Scientist: A phenylalanine juts from a helix at this site on aldehyde:ferredoxin oxidoreductase from Thermoprotei, facing a 71-residue minibinder.

The target sequence is: MKGLDPAGYDPRSLKGMVLNYAVSERGADHLWASAYAVDIPGLAGGRQATGEEKVRAVMDLEERNAIYDSAPLCKFGRNSYRWPELVKVINAVTGFGYTEDGLREVARRIIVFHRLINGTTRDEDRLPPRWLREPVEFEGSRLVVTEAEWEGMLGLYYRLRGYDEKGRPKEETLRALGIP

The starting binder is: GIRSIIEKLKKLLEKENDPEGKALIRELIEMLENPDTTEEELREFLKKIIDYFAFYRFDKELFKILFEIMQ

Here is the predicted structure of the unmutated complex.
């Protein structure tokens, strides 16, 4: 029954959820469960991992969700499609003939533009103070998001997205995505 | 300025052949011309028009104009 313990679904015990919560550009929170698909099964280094593999896994989910939220797709099965299947479904619906690389570029462009529209910087990439200060008990451990873990994950996210230290897309990132 | 942005959008509107794309550009022009349009309304519409054109056709000139609006 440990998988049903409420603490086992808390972001302090699921470090991919921490990143996903902080950097989400969407207003509707139907994405709150997205990082569960990585963290609950222990993928990308395990529930508590905060390294590059975890950050890349969260970024991949973020990109797939950008496609789902932007395209006229059925909402069900959001996390059921990996990239090859997502590309096939998008092409079947639109007729546009995307390659996987092309569709990933579309996703990245959407993410960066939404960040620009929202005016998001490092100041807005924040966690609830409770997650940094108030441990949750899970499987014999007292779990909290440390400042070092948070700063490390966010720094990796910015580097991998091509944002500067203030969380702003760099000029070369915009240029590579065709954003003037 | 806003005047310059609207003129650029009108030129793009003339070139756009897709009815949905035309409607989106036209609505953006109307929102920019309307003093009652709130910043939040404009921001939400920019997300909508970006999402559509991301799939329909990547157009550097349109995205440049959208970036100018966000400034």
């Amino acid at each position: 029954m440990k998988g049903l313990d409420p603490a086992g679904y808390d972001p302090r015990s699921l470090k991919g959820m921490v990143l996903n919560y902080a950097v989400s550009e969407r207003g509707a929170d139907h994405l709150w469960a997205s990082a569960y698909a990585v963290d609950i099964p222990g993928l990308a280094g395990g529930r508590q991992a905060t390294g590059e593999e975890k950050v890349r896994a969260v970024m991949d989910l973020e990109e797939r969700n950008a496609i789902y939220d932007s395209a006229p797709l059925c909402k069900f099965g959001r996390n059921s499609y990996r990239w090859p299947e997502l590309v096939k479904v998008i092409n079947a619906v639109t007729g546009f003939g995307y390659t996987e690389d092309g569709l990933r570029e579309v996703a990245r462009r959407i993410i960066v533009f939404h960040r620009l529209i929202n005016g998001t910087t490092r100041d807005e990439d924040r966690l609830p103070p409770r997650w940094l200060r108030e441990p949750v008990e899970f499987e014999g451990s007292r779990l909290v998001v440390t400042e070092a873990e948070w700063e490390g994950m966010l720094g990796l996210y910015y580097r991998l997205r091509g944002y500067d230290e203030k969380g702003r897309p760099k000029e070369e990132t915009l240029r590579a995505l065709g954003i003037p | 300025g806003i005047r310059s942005i609207i003129e650029k959008l009108k030129k793009l509107l003339e070139k756009e052949n897709d009815p949905e794309g035309k409607a989106l550009i036209r609505e953006l022009i109307e929102m920019l011309e309307n003093p009652d349009t709130t910043e939040e309304e404009l921001r939400e519409f920019l997300k909508k028009i970006i999402d559509y054109f991301a799939f329909y056709r990547f157009d550097k000139e349109l995205f440049k104009i959208l970036f100018e609006i966000m400034q």

Colleague: That is target Phe113, contacted by the binder's third and fourth helices. All structures and outcomes here are computed predictions, with no experimental support.

Scientist: The first step pairs p.Arg43His, in the binder's third helix, with p.Phe58Tyr, in the following loop. What happens?

Colleague: The predicted effect is negative. Arg43 rests against target Ile117 and hydrogen-bonds to its backbone, while Phe58 meets target Arg109 and Gly178. Histidine may lack the reach, but neither replacement is reliably placed, and their effects cannot be separated.

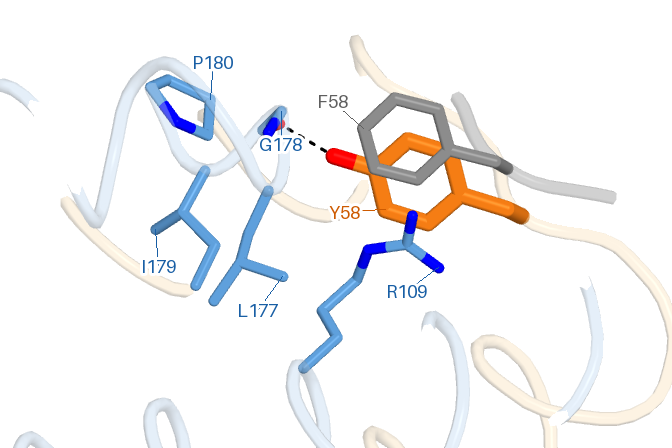
The p.Phe58Tyr substitution, with the old side chain gray, the new one orange, and target residues including Arg109 and Gly178 blue. Throughout, dashed lines are the polar contacts of just the one model drawn; the text counts only contacts that most of the models share.

Scientist: What about p.Leu46Glu with p.Lys47Gln, both in the third helix?

Colleague: Also negative in the prediction. Both original residues touch target Ile117, and Lys47 also meets target His114 and hydrogen-bonds to Asn118. The new geometry is uncertain, though a carboxylate beside isoleucine and the loss of a positive charge are plausible costs.

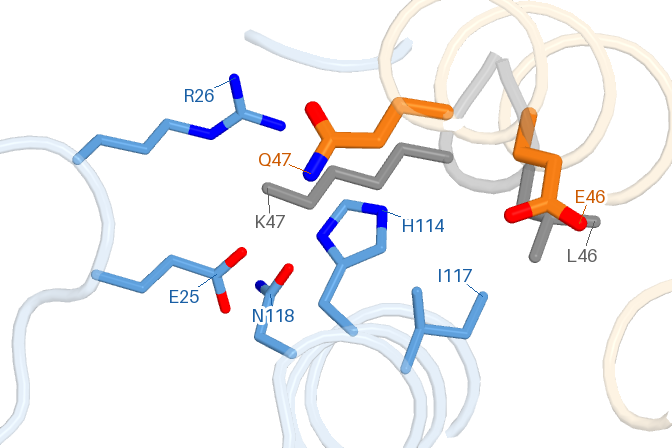
Substitutions p.Leu46Glu and p.Lys47Gln, with target Glu25, His114, Ile117 and Asn118.

Scientist: And p.Leu46Tyr alone?

Colleague: It has a negative predicted effect. Leucine offers target Ile117 a nonpolar partner. A rigid, bulky ring may fit less well there, but its position is unresolved.

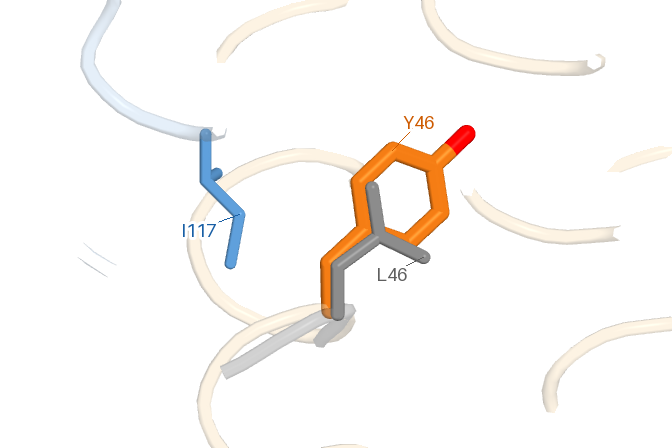
The p.Leu46Tyr substitution beside target Ile117.

Scientist: One turn along, how does p.Ile50Tyr fare?

Colleague: The predicted effect is neutral, so isoleucine stays. It lies against target Phe113 and Ile117. Tyrosine cannot be placed with confidence, leaving this tolerance unexplained.

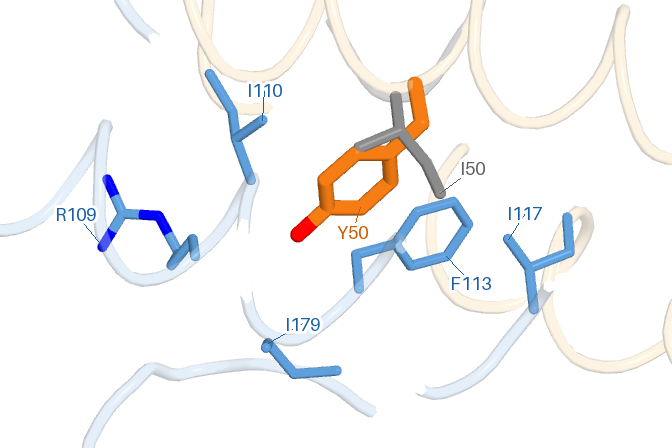
The p.Ile50Tyr substitution with target Ile110, Phe113 and Ile117.

Scientist: In the fourth helix, what does p.Lys64Arg do?

Colleague: The prediction is essentially unchanged, and lysine stays. Lys64 leans on target Pro180. Arginine is similarly long and positive, so it might serve equally, although its contacts are uncertain.

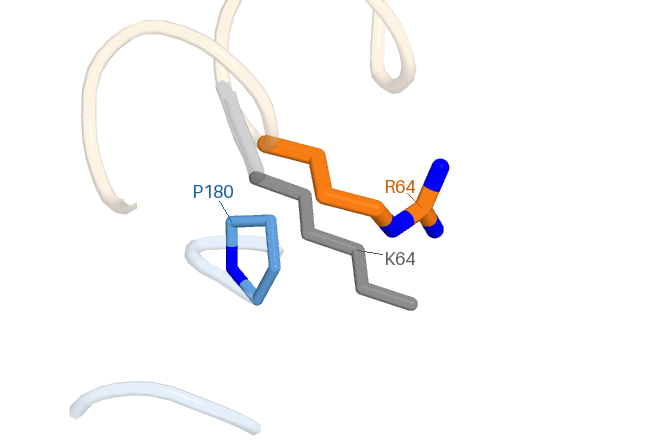
The p.Lys64Arg substitution near target Pro180.

Scientist: Back in the third helix, what of p.Lys47His with p.Ala54Phe?

Colleague: That step is predicted to be negative. Ala54 touches target Ile110, and its backbone hydrogen-bonds to target Tyr98. Phenylalanine could crowd that spot, or histidine could miss lysine's bond to target Asn118. Neither has a dependable modelled position.

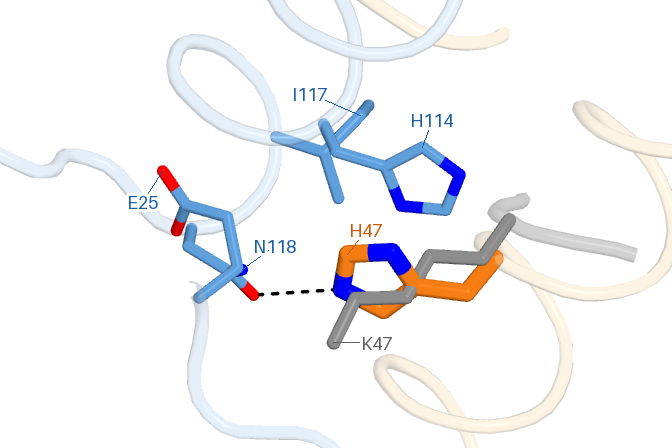
The p.Lys47His substitution with target Glu25, His114, Ile117 and Asn118.

Scientist: Suppose the starting binder takes p.Asp51Asn in the third helix and p.Phe67Tyr in the fourth?

Colleague: The predicted effect is strongly positive, and both enter the working design. Asn51 keeps aspartate's hydrogen bonds to target Ser70 and His114, and Tyr67 keeps the ring's contacts with target Leu116, Ile179 and Pro180. Meanwhile, binder Lys47 gains a salt bridge to target Glu25. Removing a nearby negative charge may free that lysine, but neither substitution can be credited alone.

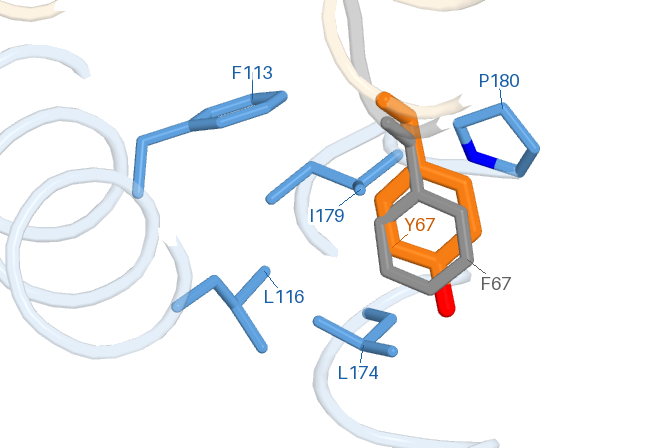
The p.Phe67Tyr substitution among target Leu116, Leu174, Ile179 and Pro180.

Scientist: From there, how about p.Arg43His with p.Phe63Leu, the latter in the fourth helix?

Colleague: Strongly negative, by the prediction. This puts at risk both arginine's bond to the target Ile117 backbone and Phe63's contacts with target Arg109 and Phe113. The replacements are too uncertainly placed to show which matters.

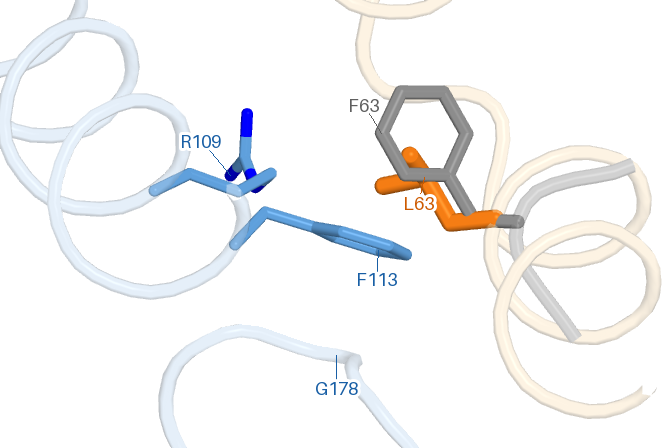
The p.Phe63Leu substitution with target Arg109, Phe113 and Gly178.

Scientist: And if p.Phe63Leu comes with the loop substitution p.Phe58Glu?

Colleague: Then the predicted effect is neutral, and neither is kept. Glu58 has no lasting target contact, and Leu63 retains only target Phe113. Hydrogen bonds from binder Asn51 to target Ser70 and binder Ala54 to target Tyr98 disappear, while binder Phe55 and Tyr56 gain contact with target Phe96, perhaps compensating. This hints that His43 is the main liability in the previous step.

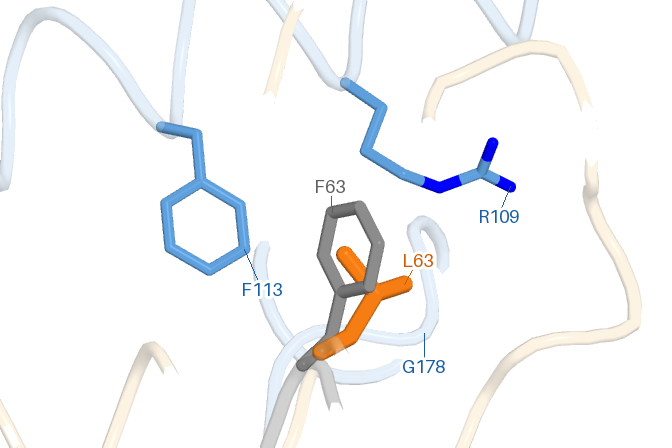
Target Arg109, Phe113 and Gly178 around p.Phe63Leu.

Scientist: What follows from p.Tyr56Glu, in the loop, plus p.Tyr67Asn?

Colleague: A negative predicted effect. Binder position 56 only grazes the target either way. Asn67 hydrogen-bonds to the backbone of target Pro180 but gives up the ring's packing against Leu116, Ile179 and Pro180. Uncovering that nonpolar patch is the likelier cost, though the pairing leaves doubt.

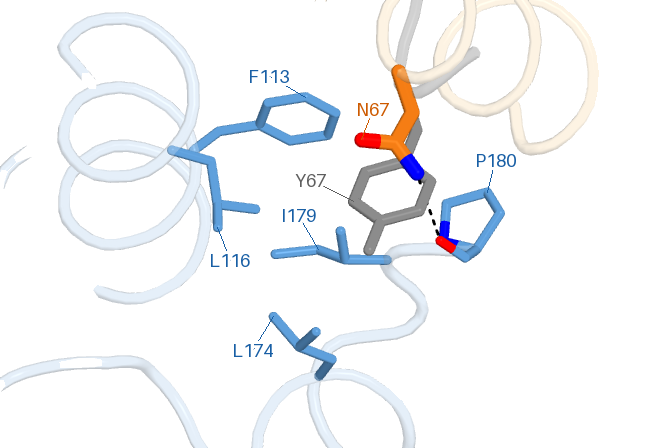
The p.Tyr67Asn substitution with target Leu116, Ile179 and Pro180.

Scientist: How does p.Arg43Leu do by itself?

Colleague: Its predicted effect is negative. Leucine still touches target Ile117, but its side chain cannot hydrogen-bond to the backbone there, and binder Leu46 loses contact with that residue. Arginine's reach and donor groups seem useful.

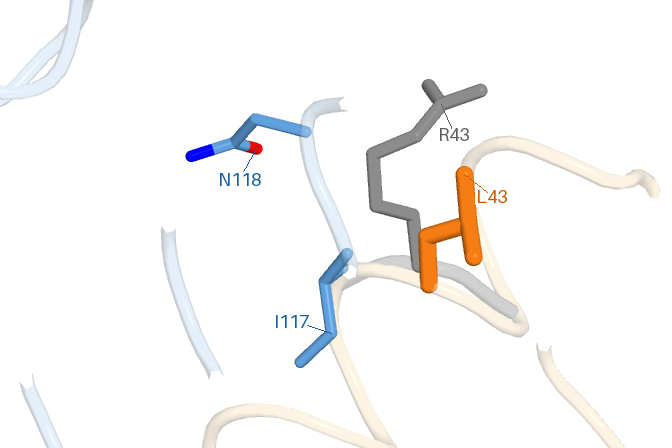
The p.Arg43Leu substitution beside target Ile117 and Asn118.

Scientist: What about reversing a charge with p.Lys47Glu?

Colleague: The prediction comes out negative. Glutamate keeps contact with target His114 but loses the Glu25 salt bridge, the Asn118 hydrogen bond and the Ile117 contact. It may also repel target Glu25.

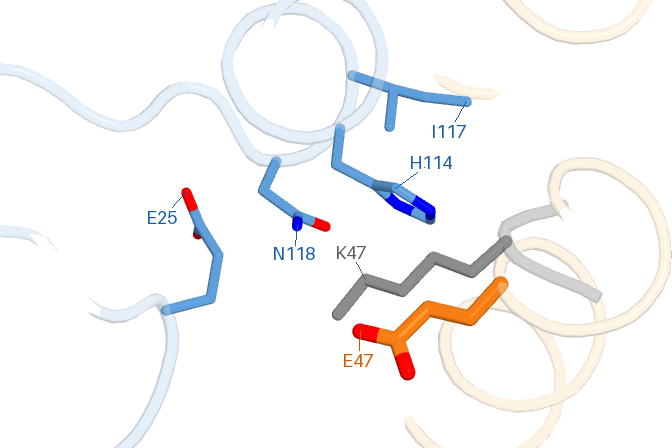
The p.Lys47Glu substitution with target Glu25, His114 and Asn118.

Scientist: And a ring there, p.Lys47Tyr?

Colleague: Again the predicted effect is negative. Tyrosine preserves the contacts with target His114, Ile117 and Asn118, but not the salt bridge, and binder Arg43 and Leu46 stop packing against target Ile117. A flexible, positive side chain appears to suit this spot better.

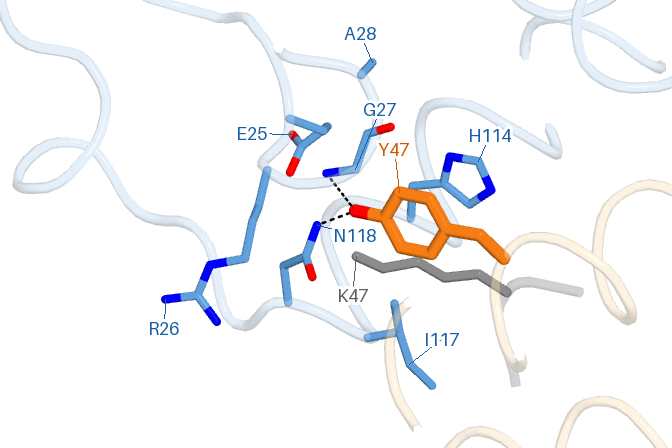
The p.Lys47Tyr substitution among target Glu25, His114, Ile117 and Asn118.

Scientist: What does p.Leu46Met with p.Ile50Val give?

Colleague: A positive predicted effect, so both join the working design. Met46 stays against target Ile117. Val50 keeps target Phe113 and trades Ile117 for Ile110 and His114. The bonds from binder Asn51 to target Ser70 and binder Ala54 to target Tyr98 are lost, so a better nonpolar fit from the pair may outweigh them.

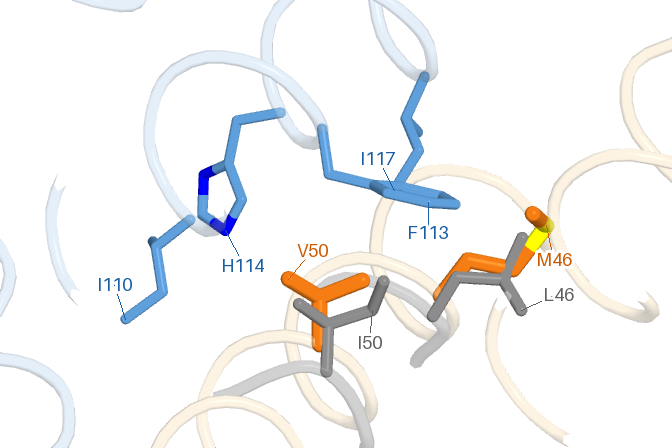
Substitutions p.Leu46Met and p.Ile50Val, with target Ile110, Phe113, His114 and Ile117.

Scientist: Near the binder's C-terminus, what about p.Met70Ile?

Colleague: The predicted effect is positive, and the working design takes it. Both side chains meet target Phe113, Leu116 and Ile117, so the contacts alone do not explain the gain. Isoleucine is less flexible and may lose less freedom on settling there.

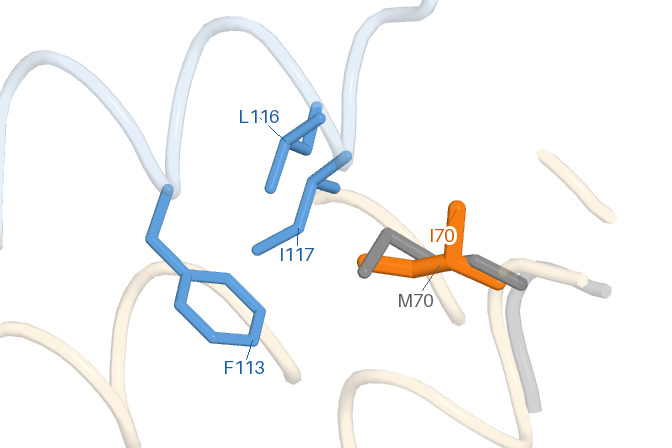
The p.Met70Ile substitution against target Phe113, Leu116 and Ile117.

Scientist: How does p.Phe55Gln, in the third helix, turn out?

Colleague: The prediction is strongly negative. Phe55 sits among target Ile67, Ser70, Ala71, Ile90, Leu103 and Val106. Glutamine keeps the backbone bond to target Tyr98 and adds a hydrogen bond to Ser70, but packs against only Ser70 and Ala71. The new bond apparently cannot replace a filled hydrophobic pocket.

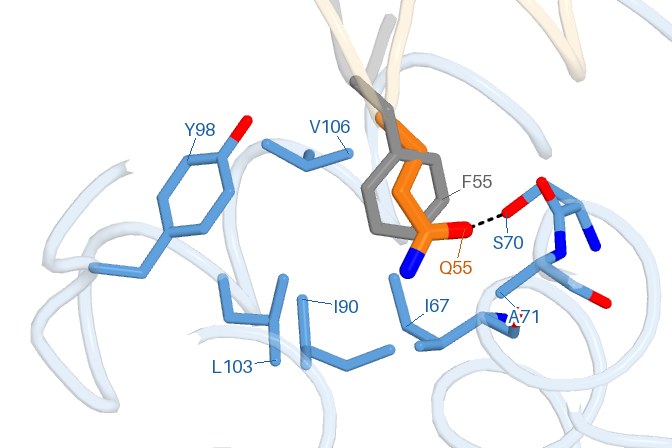
The p.Phe55Gln substitution among target Ile67, Ser70, Ile90, Tyr98, Leu103 and Val106.

Scientist: And p.Val50Thr?

Colleague: Its predicted effect is neutral, so valine stays. Threonine, similar in shape but more polar, keeps target Phe113 and loses Ile110 and His114. Binder Tyr67 gains contact with target Phe113, which may offset that.

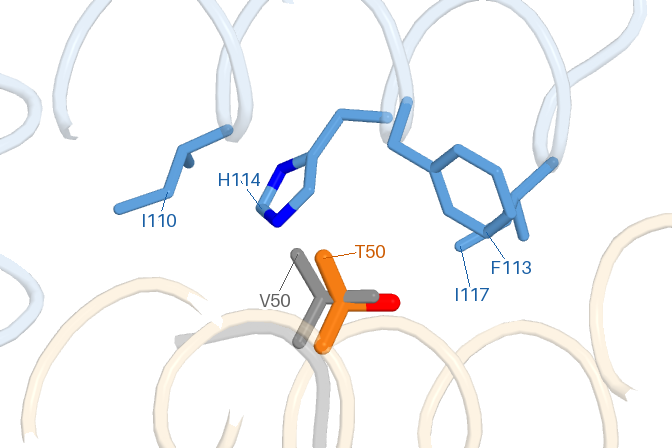
The p.Val50Thr substitution with target Ile110, Phe113 and His114.

Scientist: Which design comes out best overall?

Colleague: The one carrying p.Leu46Met, p.Ile50Val, p.Asp51Asn, p.Phe67Tyr and p.Met70Ile. Their combined predicted effect is strongly positive relative to the start, and the interface is modelled with confidence.

Its sequence is: GIRSIIEKLKKLLEKENDPEGKALIRELIEMLENPDTTEEELREFMKKIVNYFAFYRFDKELFKILYEIIQ

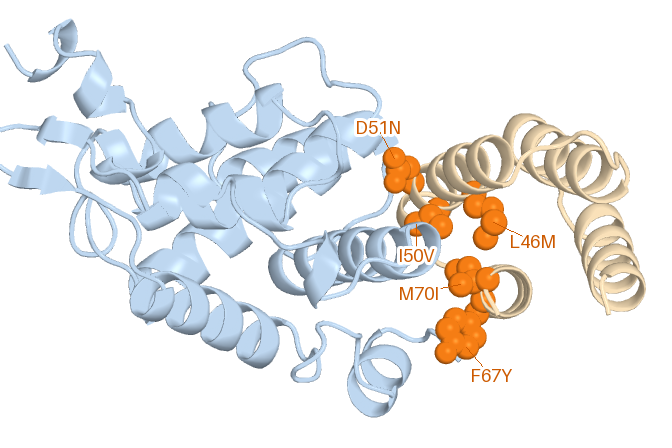
The final complex, with the target pale blue, the binder pale orange, and side chains that differ from the start as orange spheres.

Scientist: So what does this target want from a binder?

Colleague: The predictions favor phenylalanine at binder position 55, filling the hydrophobic pocket, and nonpolar cover around target Phe113, Leu116 and Ile117 from binder Met46, Val50, Ile70 and the ring of Tyr67. Among the binder's polar residues, they favor Lys47 reaching target Glu25 and Asn118, neutral Asn51 bonding to target His114, and Arg43 beside target Ile117, although its backbone bond is absent from the final model. Asn51 and Tyr67 are supported as a pair, as are Met46 and Val50.

Binder positions 50 and 64 tolerate some variation, as do 58 and 63 when changed together. The predictions argue against shortening Arg43, putting tyrosine at 46, removing the positive charge at 47, or trading the ring at 55, and probably at 67, for a smaller polar side chain, even one that makes a new hydrogen bond.